Client: Which surface does the nanobody cover? The target is a homing endonuclease LAGLIDADG domain-containing protein from Hyphomicrobium, possibly just one domain of it.

Target sequence: MTQQESLGAGLRGPFDLAADTIEEELVENCPGAYALGFIDNLGRFSITFVGSDGSDLKSILKQRIGTASQFKFRHFAQPQQAFEKECEMFHQFMPVGNFLHPARPAGTDWTCPRCRR

Starting nanobody: QLQLQESGPGLVKPSETLSLTCTVSGGSLSDIRVSWGWIRQPPGKGLEWIGHIYSIRVAIYNPSLENRVTISVDTSKNQFSLKLSSVTAADTAVYYCARKEKKRIEGVKRLTFYRGQGTLVTVSS

Predicted structure:
Amino acid sequence: MTQQESLGAGLRGPFDLAADTIEEELVENCPGAYALGFIDNLGRFSITFVGSDGSDLKSILKQRIGTASQFKFRHFAQPQQAFEKECEMFHQFMPVGNFLHPARPAGTDWTCPRCRR
Amino acid sequence: QLQLQESGPGLVKPSETLSLTCTVSGGSLSDIRVSWGWIRQPPGKGLEWIGHIYSIRVAIYNPSLENRVTISVDTSKNQFSLKLSSVTAADTAVYYCARKEKKRIEGVKRLTFYRGQGTLVTVSS
């Protein structure tokens, strides 16, 4: 086990939010969900922002370089699973950086599994 | 008593830059556990997140707007601002500045969310 998993998160990580790490750990053109944050003074991953992408999580994480120290992530086979995981993390962690509930992607009828929104 | 007040022009011409300022009173922008951000609501539509700054240093933007948006902070005036470049009619909306904090109260994590009154910005020729 080369990484520390957060209890209840089901994500890989944390990893440094840097280009070489993202290239090594993520698969291109694959959906996924992620959490951004930092390691606090107790050694815990403190989540400040959550998100997902239904097409290419790797590309989205590259856009996030510089916005956090570390990240955790999980790939999914289906884009809807990534959206639903983002919703679950939003409710579970109450991240200060997410001002609004995740928006369903355009053209979908997907709903949040926690609040049905 | 924390108050957030949006200010700026209510009318912006297409292709120009929308510029808004949020003046914070009764609290400090230097609070390191707080996110400050902008959201908007186009007429007849739902709320849309524009972006935020965490700990007055790190900006994160909505990917659909990222190449046109800047949020900045002026701690000396206790203000933060929004600039949205190259506007079109689709950018007509009520714009709100907002503050979010996760705080432990009596051992329980609580979210506090505070929003200004909002200001209508119309993009029109």

Consultant: The surface in question spans strands, loops and parts of helices, with both hydrophobic and polar residues. All structures and binding effects here are computed predictions, not laboratory measurements. Numbering runs sequentially along each chain, without an antibody scheme.

Client: Relative to the starting design, would K100F in CDR3 be expected to raise or lower binding?

Consultant: Lower it, most likely. Neither version has a reliable placement on the target, so contacts cannot explain why.

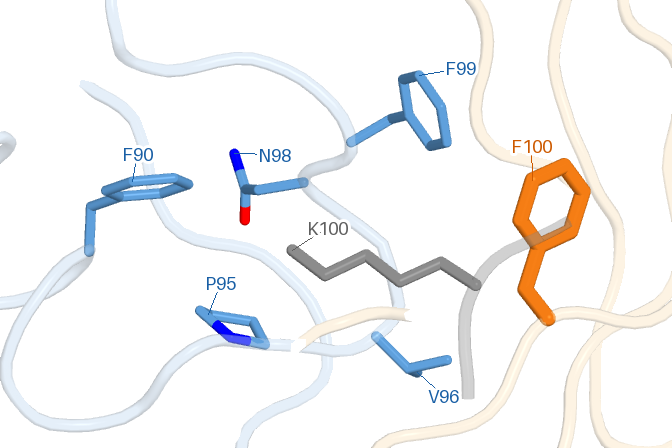
K100F is shown with the old side chain gray, the new one orange, and target residues including P95, V96 and F99 blue. Dashes in these pictures mark polar contacts in a single prediction; the text follows the consensus of the predictions, so the two can differ.

Client: Is the H52F variant, in CDR2, predicted to be a stronger binder than the running best?

Consultant: No, it is predicted to be weaker. The ring loses its ability to hydrogen-bond, but the docking is too uncertain to identify a lost partner.

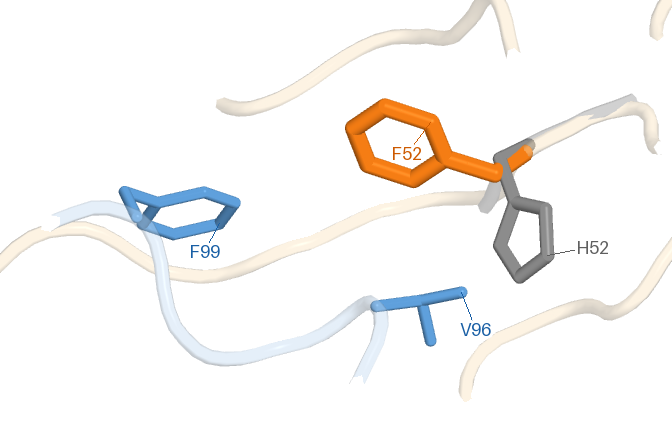
H52F appears beside target V96 and F99, with the old binder laid onto the new pose.

Client: What would you expect E101W in CDR3 to do to binding, if anything?

Consultant: Probably weaken it. A bulky aromatic replaces an acid, and the nanobody still has no dependable position from which to infer a cause.

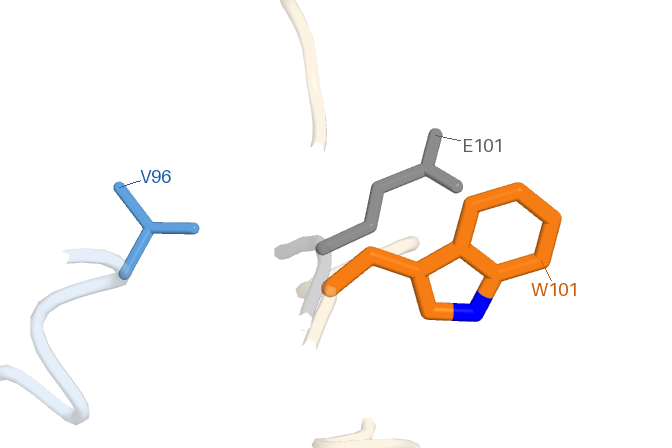
E101W is shown with target V96.

Client: Would A98N in CDR3 be expected to raise or lower binding?

Consultant: Lower it, most likely. Asparagine is larger and more polar than alanine, though the complex remains too ill-defined to say whether either property matters.

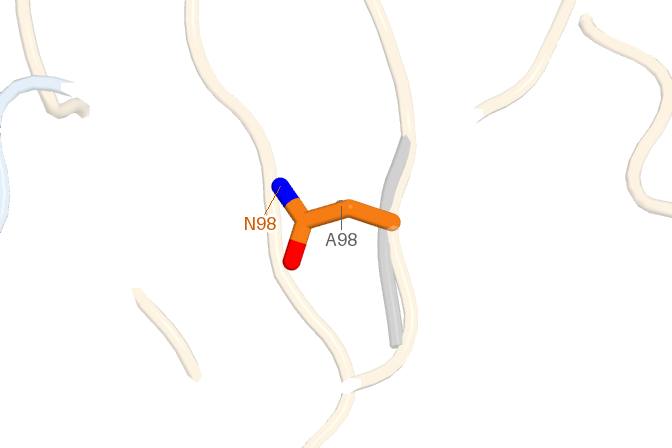
A98N is shown with the old binder laid onto the new pose and no target residue near enough to draw.

Client: Is the G37P variant, in CDR1, modelled as stronger than the running best?

Consultant: No, weaker by prediction. Proline restricts a backbone that glycine leaves free, but there are no trustworthy contacts to interpret. The starting design remains the running best.

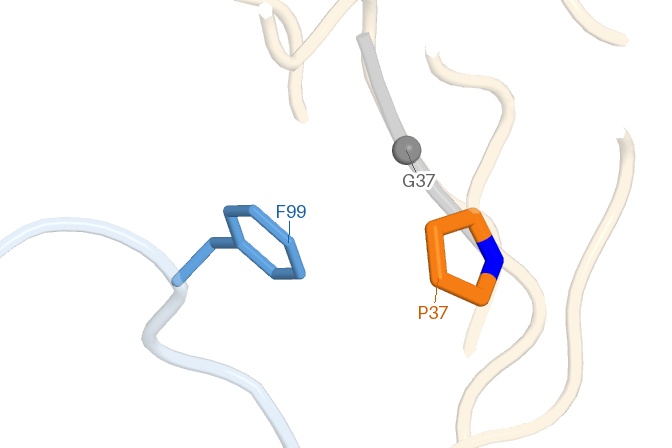
G37P is shown with target F99.

Client: What would you expect from S35A in CDR1?

Consultant: Much stronger predicted binding. The nanobody now takes a well-defined position, with its A35 against V96 and F99 in a target loop. Removing the hydroxyl plausibly suits those hydrophobic neighbours, since burying an unpaired polar group is costly. S35A is carried forward.

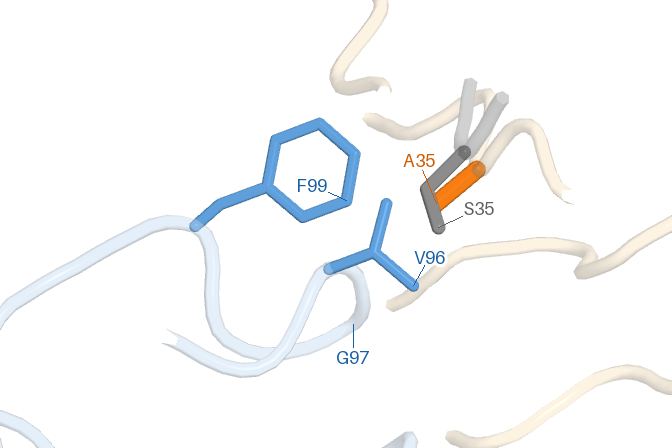
S35A is shown with target V96, G97 and F99.

Client: Would K100F, K109E and F113L together, all in CDR3, be expected to raise or lower binding?

Consultant: Lower it sharply, most likely, and the placement becomes uncertain again. In the running best, binder K100 hydrogen-bonds to the backbone of target P95 and N98 and lies against V96 and F99. Binder F113 also meets target F99, while K109 has no lasting partner. Phenylalanine cannot make lysine's side-chain hydrogen bonds, but this trial cannot assign the loss to one mutation.

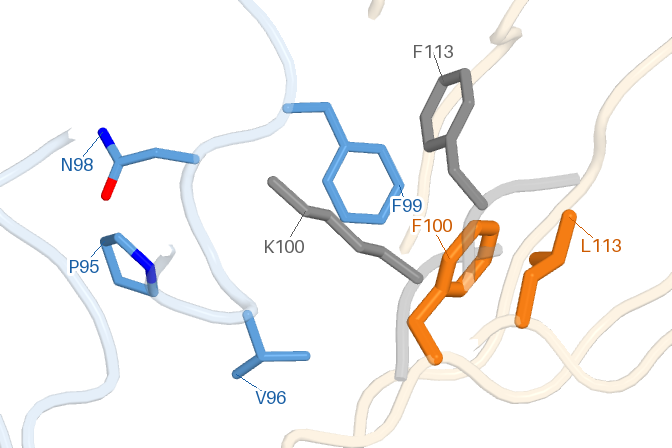
K100F and F113L are shown with target P95, V96, N98 and F99.

Client: Is the CDR3 variant K102V expected to be stronger than the running best?

Consultant: No, it is predicted to be about equivalent. Lysine hydrogen-bonds to the backbone of target F93 and touches M94, whereas valine rests on target V96. Binder K109 takes over the bond to F93, which may compensate. Among other shifts, binder I39 gains target F99 and binder L111 loses target M94. K102 stays.

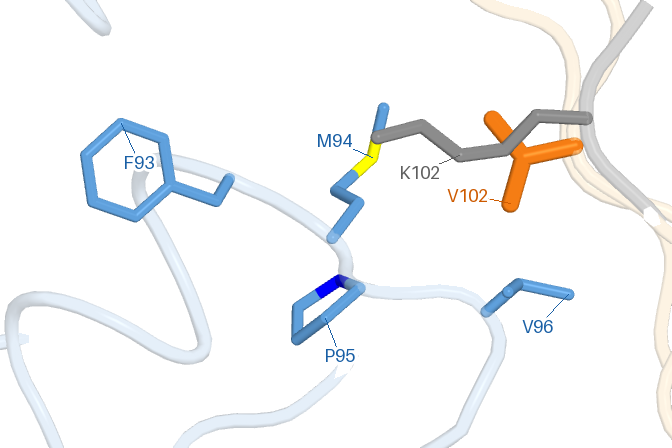
K102V is shown with target F93, M94, P95 and V96.

Client: What would you expect G37R, E101D and F113W together to do to binding?

Consultant: Probably weaken it greatly. Beforehand, binder G37 only grazes target F99, E101 grazes target V96, and F113 sits against target F99. Afterwards the nanobody cannot be placed reliably. Two enlarged side chains may crowd F99, though their effects are not separated.

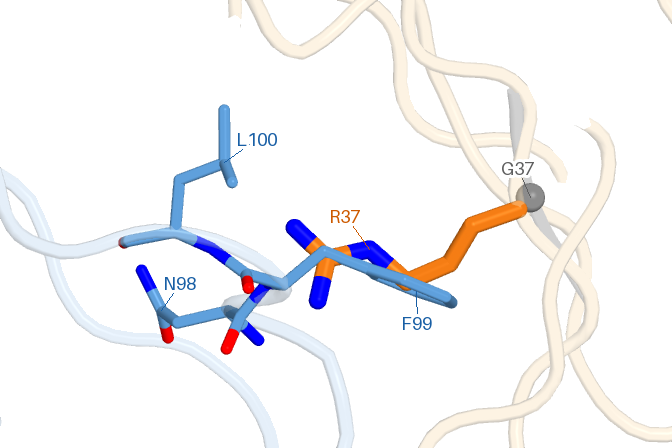
G37R appears with target N98, F99 and L100, with the variant laid onto the earlier design's pose.

Client: Relative to the running best, would A35R be expected to raise or lower binding?

Consultant: Lower it, most likely. Arginine keeps alanine's contacts with target V96 and F99 and adds hydrogen bonds to the backbone of M94 and P95. However, the nanobody shifts. Despite further new contacts, its W49 and H52 leave target F49, and its L47 leaves target L100. The added bonds apparently do not repay that lost hydrophobic packing, and A35 stays.

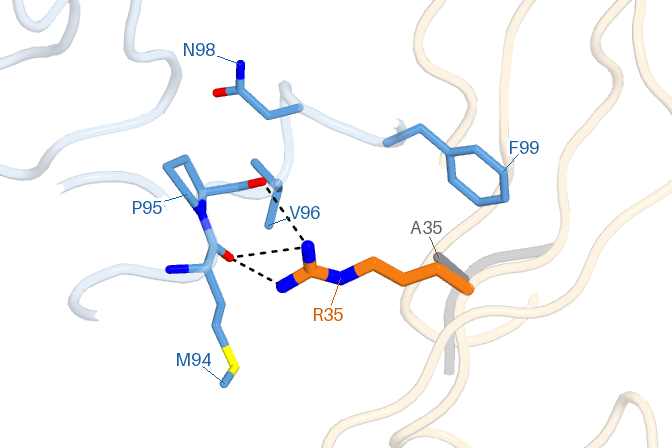
A35R appears with target M94, P95, V96 and F99, with the old binder laid onto the new pose.

Client: Is the I60M variant, in the nanobody's CDR2, modelled as stronger than the running best?

Consultant: Yes, it is predicted to be far stronger. Both side chains touch target F49, R64 and T67, so the partners alone do not explain it. Flexible, unbranched methionine may fit them better. Elsewhere, binder R104 is no longer near target R44, possibly easing repulsion, and binder L111 loses target M94. I60M joins S35A in the running best.

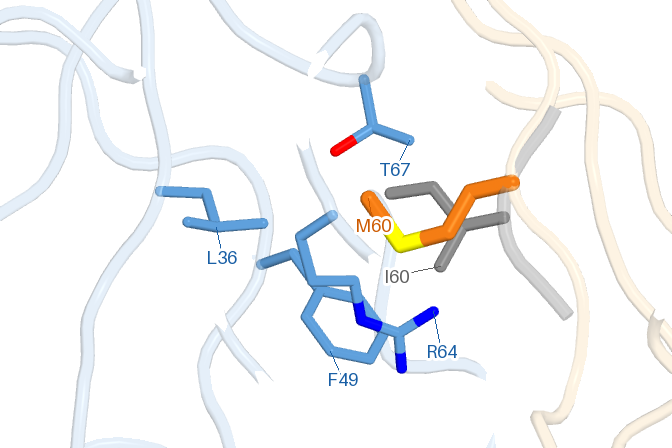
I60M is shown with target L36, F49, R64 and T67.

Client: What would you expect M60F to do to binding, if anything?

Consultant: Probably weaken it. Phenylalanine keeps the same partners and also reaches target L36, while binder V58 and L111 gain contacts. Yet binder H52 loses target F49, and binder Y61 loses its backbone hydrogen bond to target R64. The rigid ring may displace its neighbours, so M60 stays.

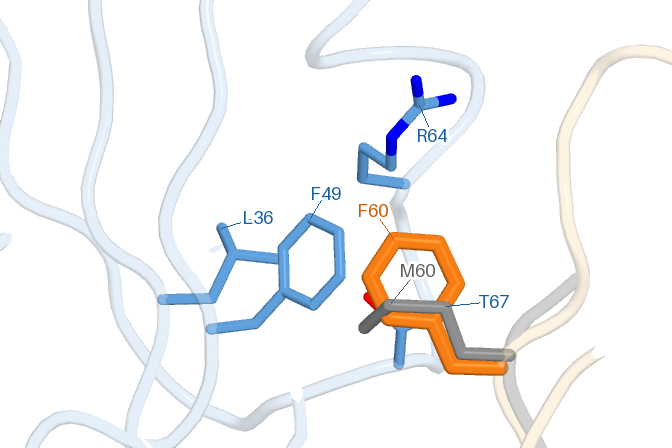
M60F is shown with target L36, F49, R64 and T67.

Client: Would R57L in CDR2 be expected to raise or lower binding?

Consultant: Neither; it would likely leave predicted binding about the same. Neither arginine nor leucine holds a steady contact with the target here, which fits that result. R57 is retained.

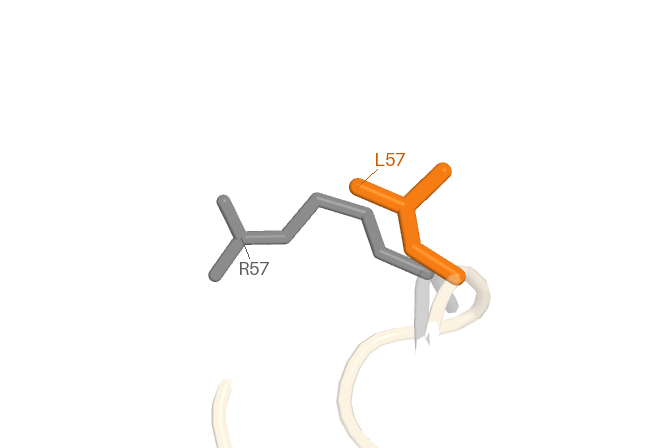
R57L is shown with no target residue close enough to draw.

Client: Is the variant combining G37S, E101D and F113W predicted to be stronger than the running best?

Consultant: No, it is computed to be far weaker. Binder S37 loses glycine's faint touch on target F99, D101 still skims target V96, and W113 still meets F99. Binder R33 gains target F38, but A35 loses F99. Disturbed packing around that ring is a plausible cause. Both trials containing E101D and F113W fare badly, though neither isolates a mutation.

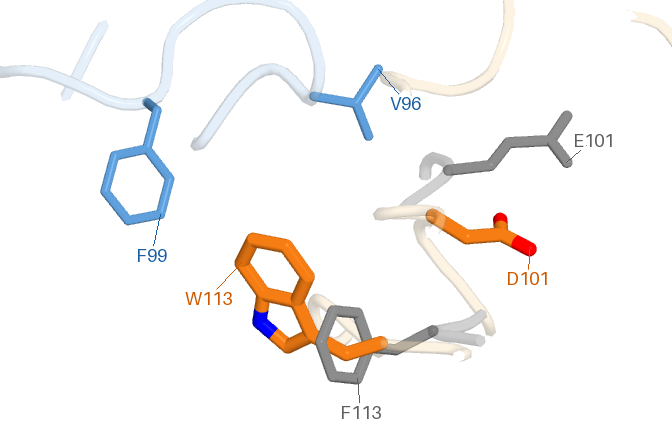
F113W and E101D appear with target V96 and F99, with the old binder laid onto the new pose.

Client: What would you expect from R33Y, V58R and R104I, one in each CDR?

Consultant: Stronger predicted binding. Where binder R33 only brushes target V96, Y33 lies against target F38, an aromatic partner. Binder V58 touches target T67, whereas R58 rests on G66 and hydrogen-bonds to the backbones of I65 and G66, the latter through its own backbone. Binder position 104 has no steady partner either way.

In addition, binder R57 now meets target A68 and hydrogen-bonds to S69, and binder L111 regains target M94. All three mutations are carried forward, with no way to credit one alone.

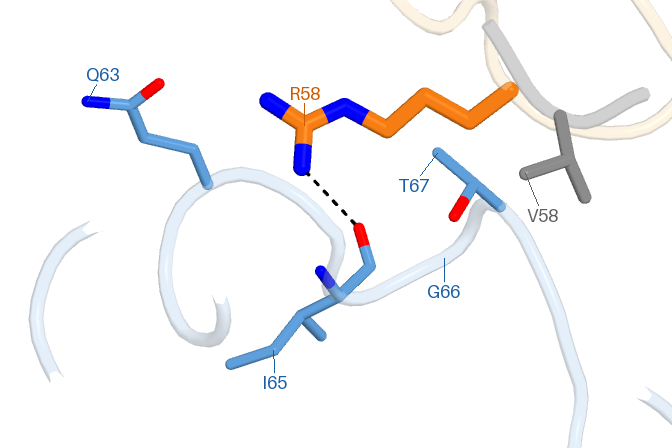
V58R appears with target Q63, I65, G66 and T67, with the old binder laid onto the new pose.

Client: Relative to that running best, would A35M be expected to raise or lower binding?

Consultant: Lower it greatly, most likely. Methionine keeps target V96 and F99 and adds G97, but binder Y54 loses its contact with V96. Taken with serine and arginine, this suggests that the position needs a side chain both small and nonpolar. A35 stays.

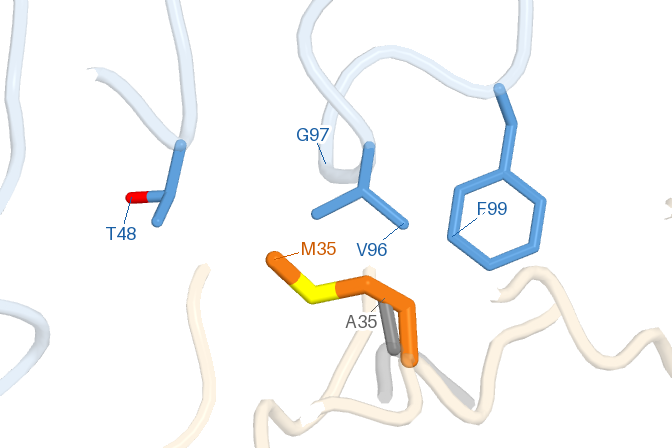
A35M is shown with target T48, V96, G97 and F99.

Client: Which design comes out best overall?

Consultant: The one carrying R33Y, S35A, V58R, I60M and R104I. It is predicted to bind far better than the start, with a confidently modelled interface.

Final sequence: QLQLQESGPGLVKPSETLSLTCTVSGGSLSDIYVAWGWIRQPPGKGLEWIGHIYSIRRAMYNPSLENRVTISVDTSKNQFSLKLSSVTAADTAVYYCARKEKKIIEGVKRLTFYRGQGTLVTVSS

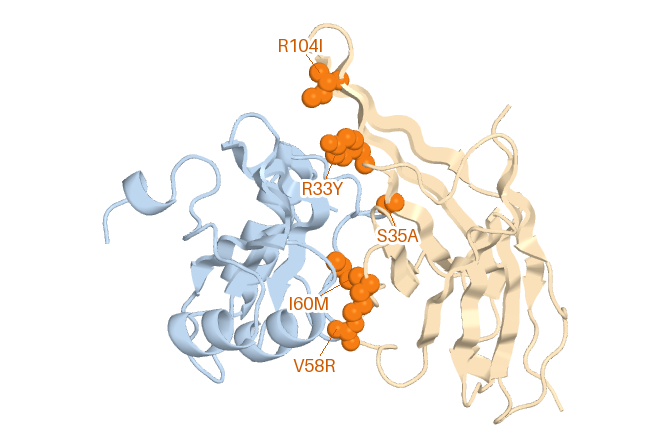
The whole final complex is shown with the target pale blue, the binder pale orange, and side chains that differ from the start as orange spheres.

Client: What does this target want from a binder?

Consultant: The predictions favor a close hydrophobic fit around the target loop bearing V96, F99 and L100. Binder A35, W49, H52, A98 and F113 surround F99, while framework I39 and L47 cover L100. Binder K100 and K102 add hydrogen bonds to the target backbone, although valine is tolerated at 102.

Beside target F49, R64 and T67, they favor flexible methionine at binder position 60 over isoleucine or phenylalanine. They also favor, as a set, binder Y33 against target F38, R58 along the target backbone at I65 and G66, and binder I104.

They argue against anything polar or bulky at binder position 35, and against combinations that disturb the residues around target F99. Extra contacts at a mutated residue are no guarantee of better predicted binding when other residues lose theirs.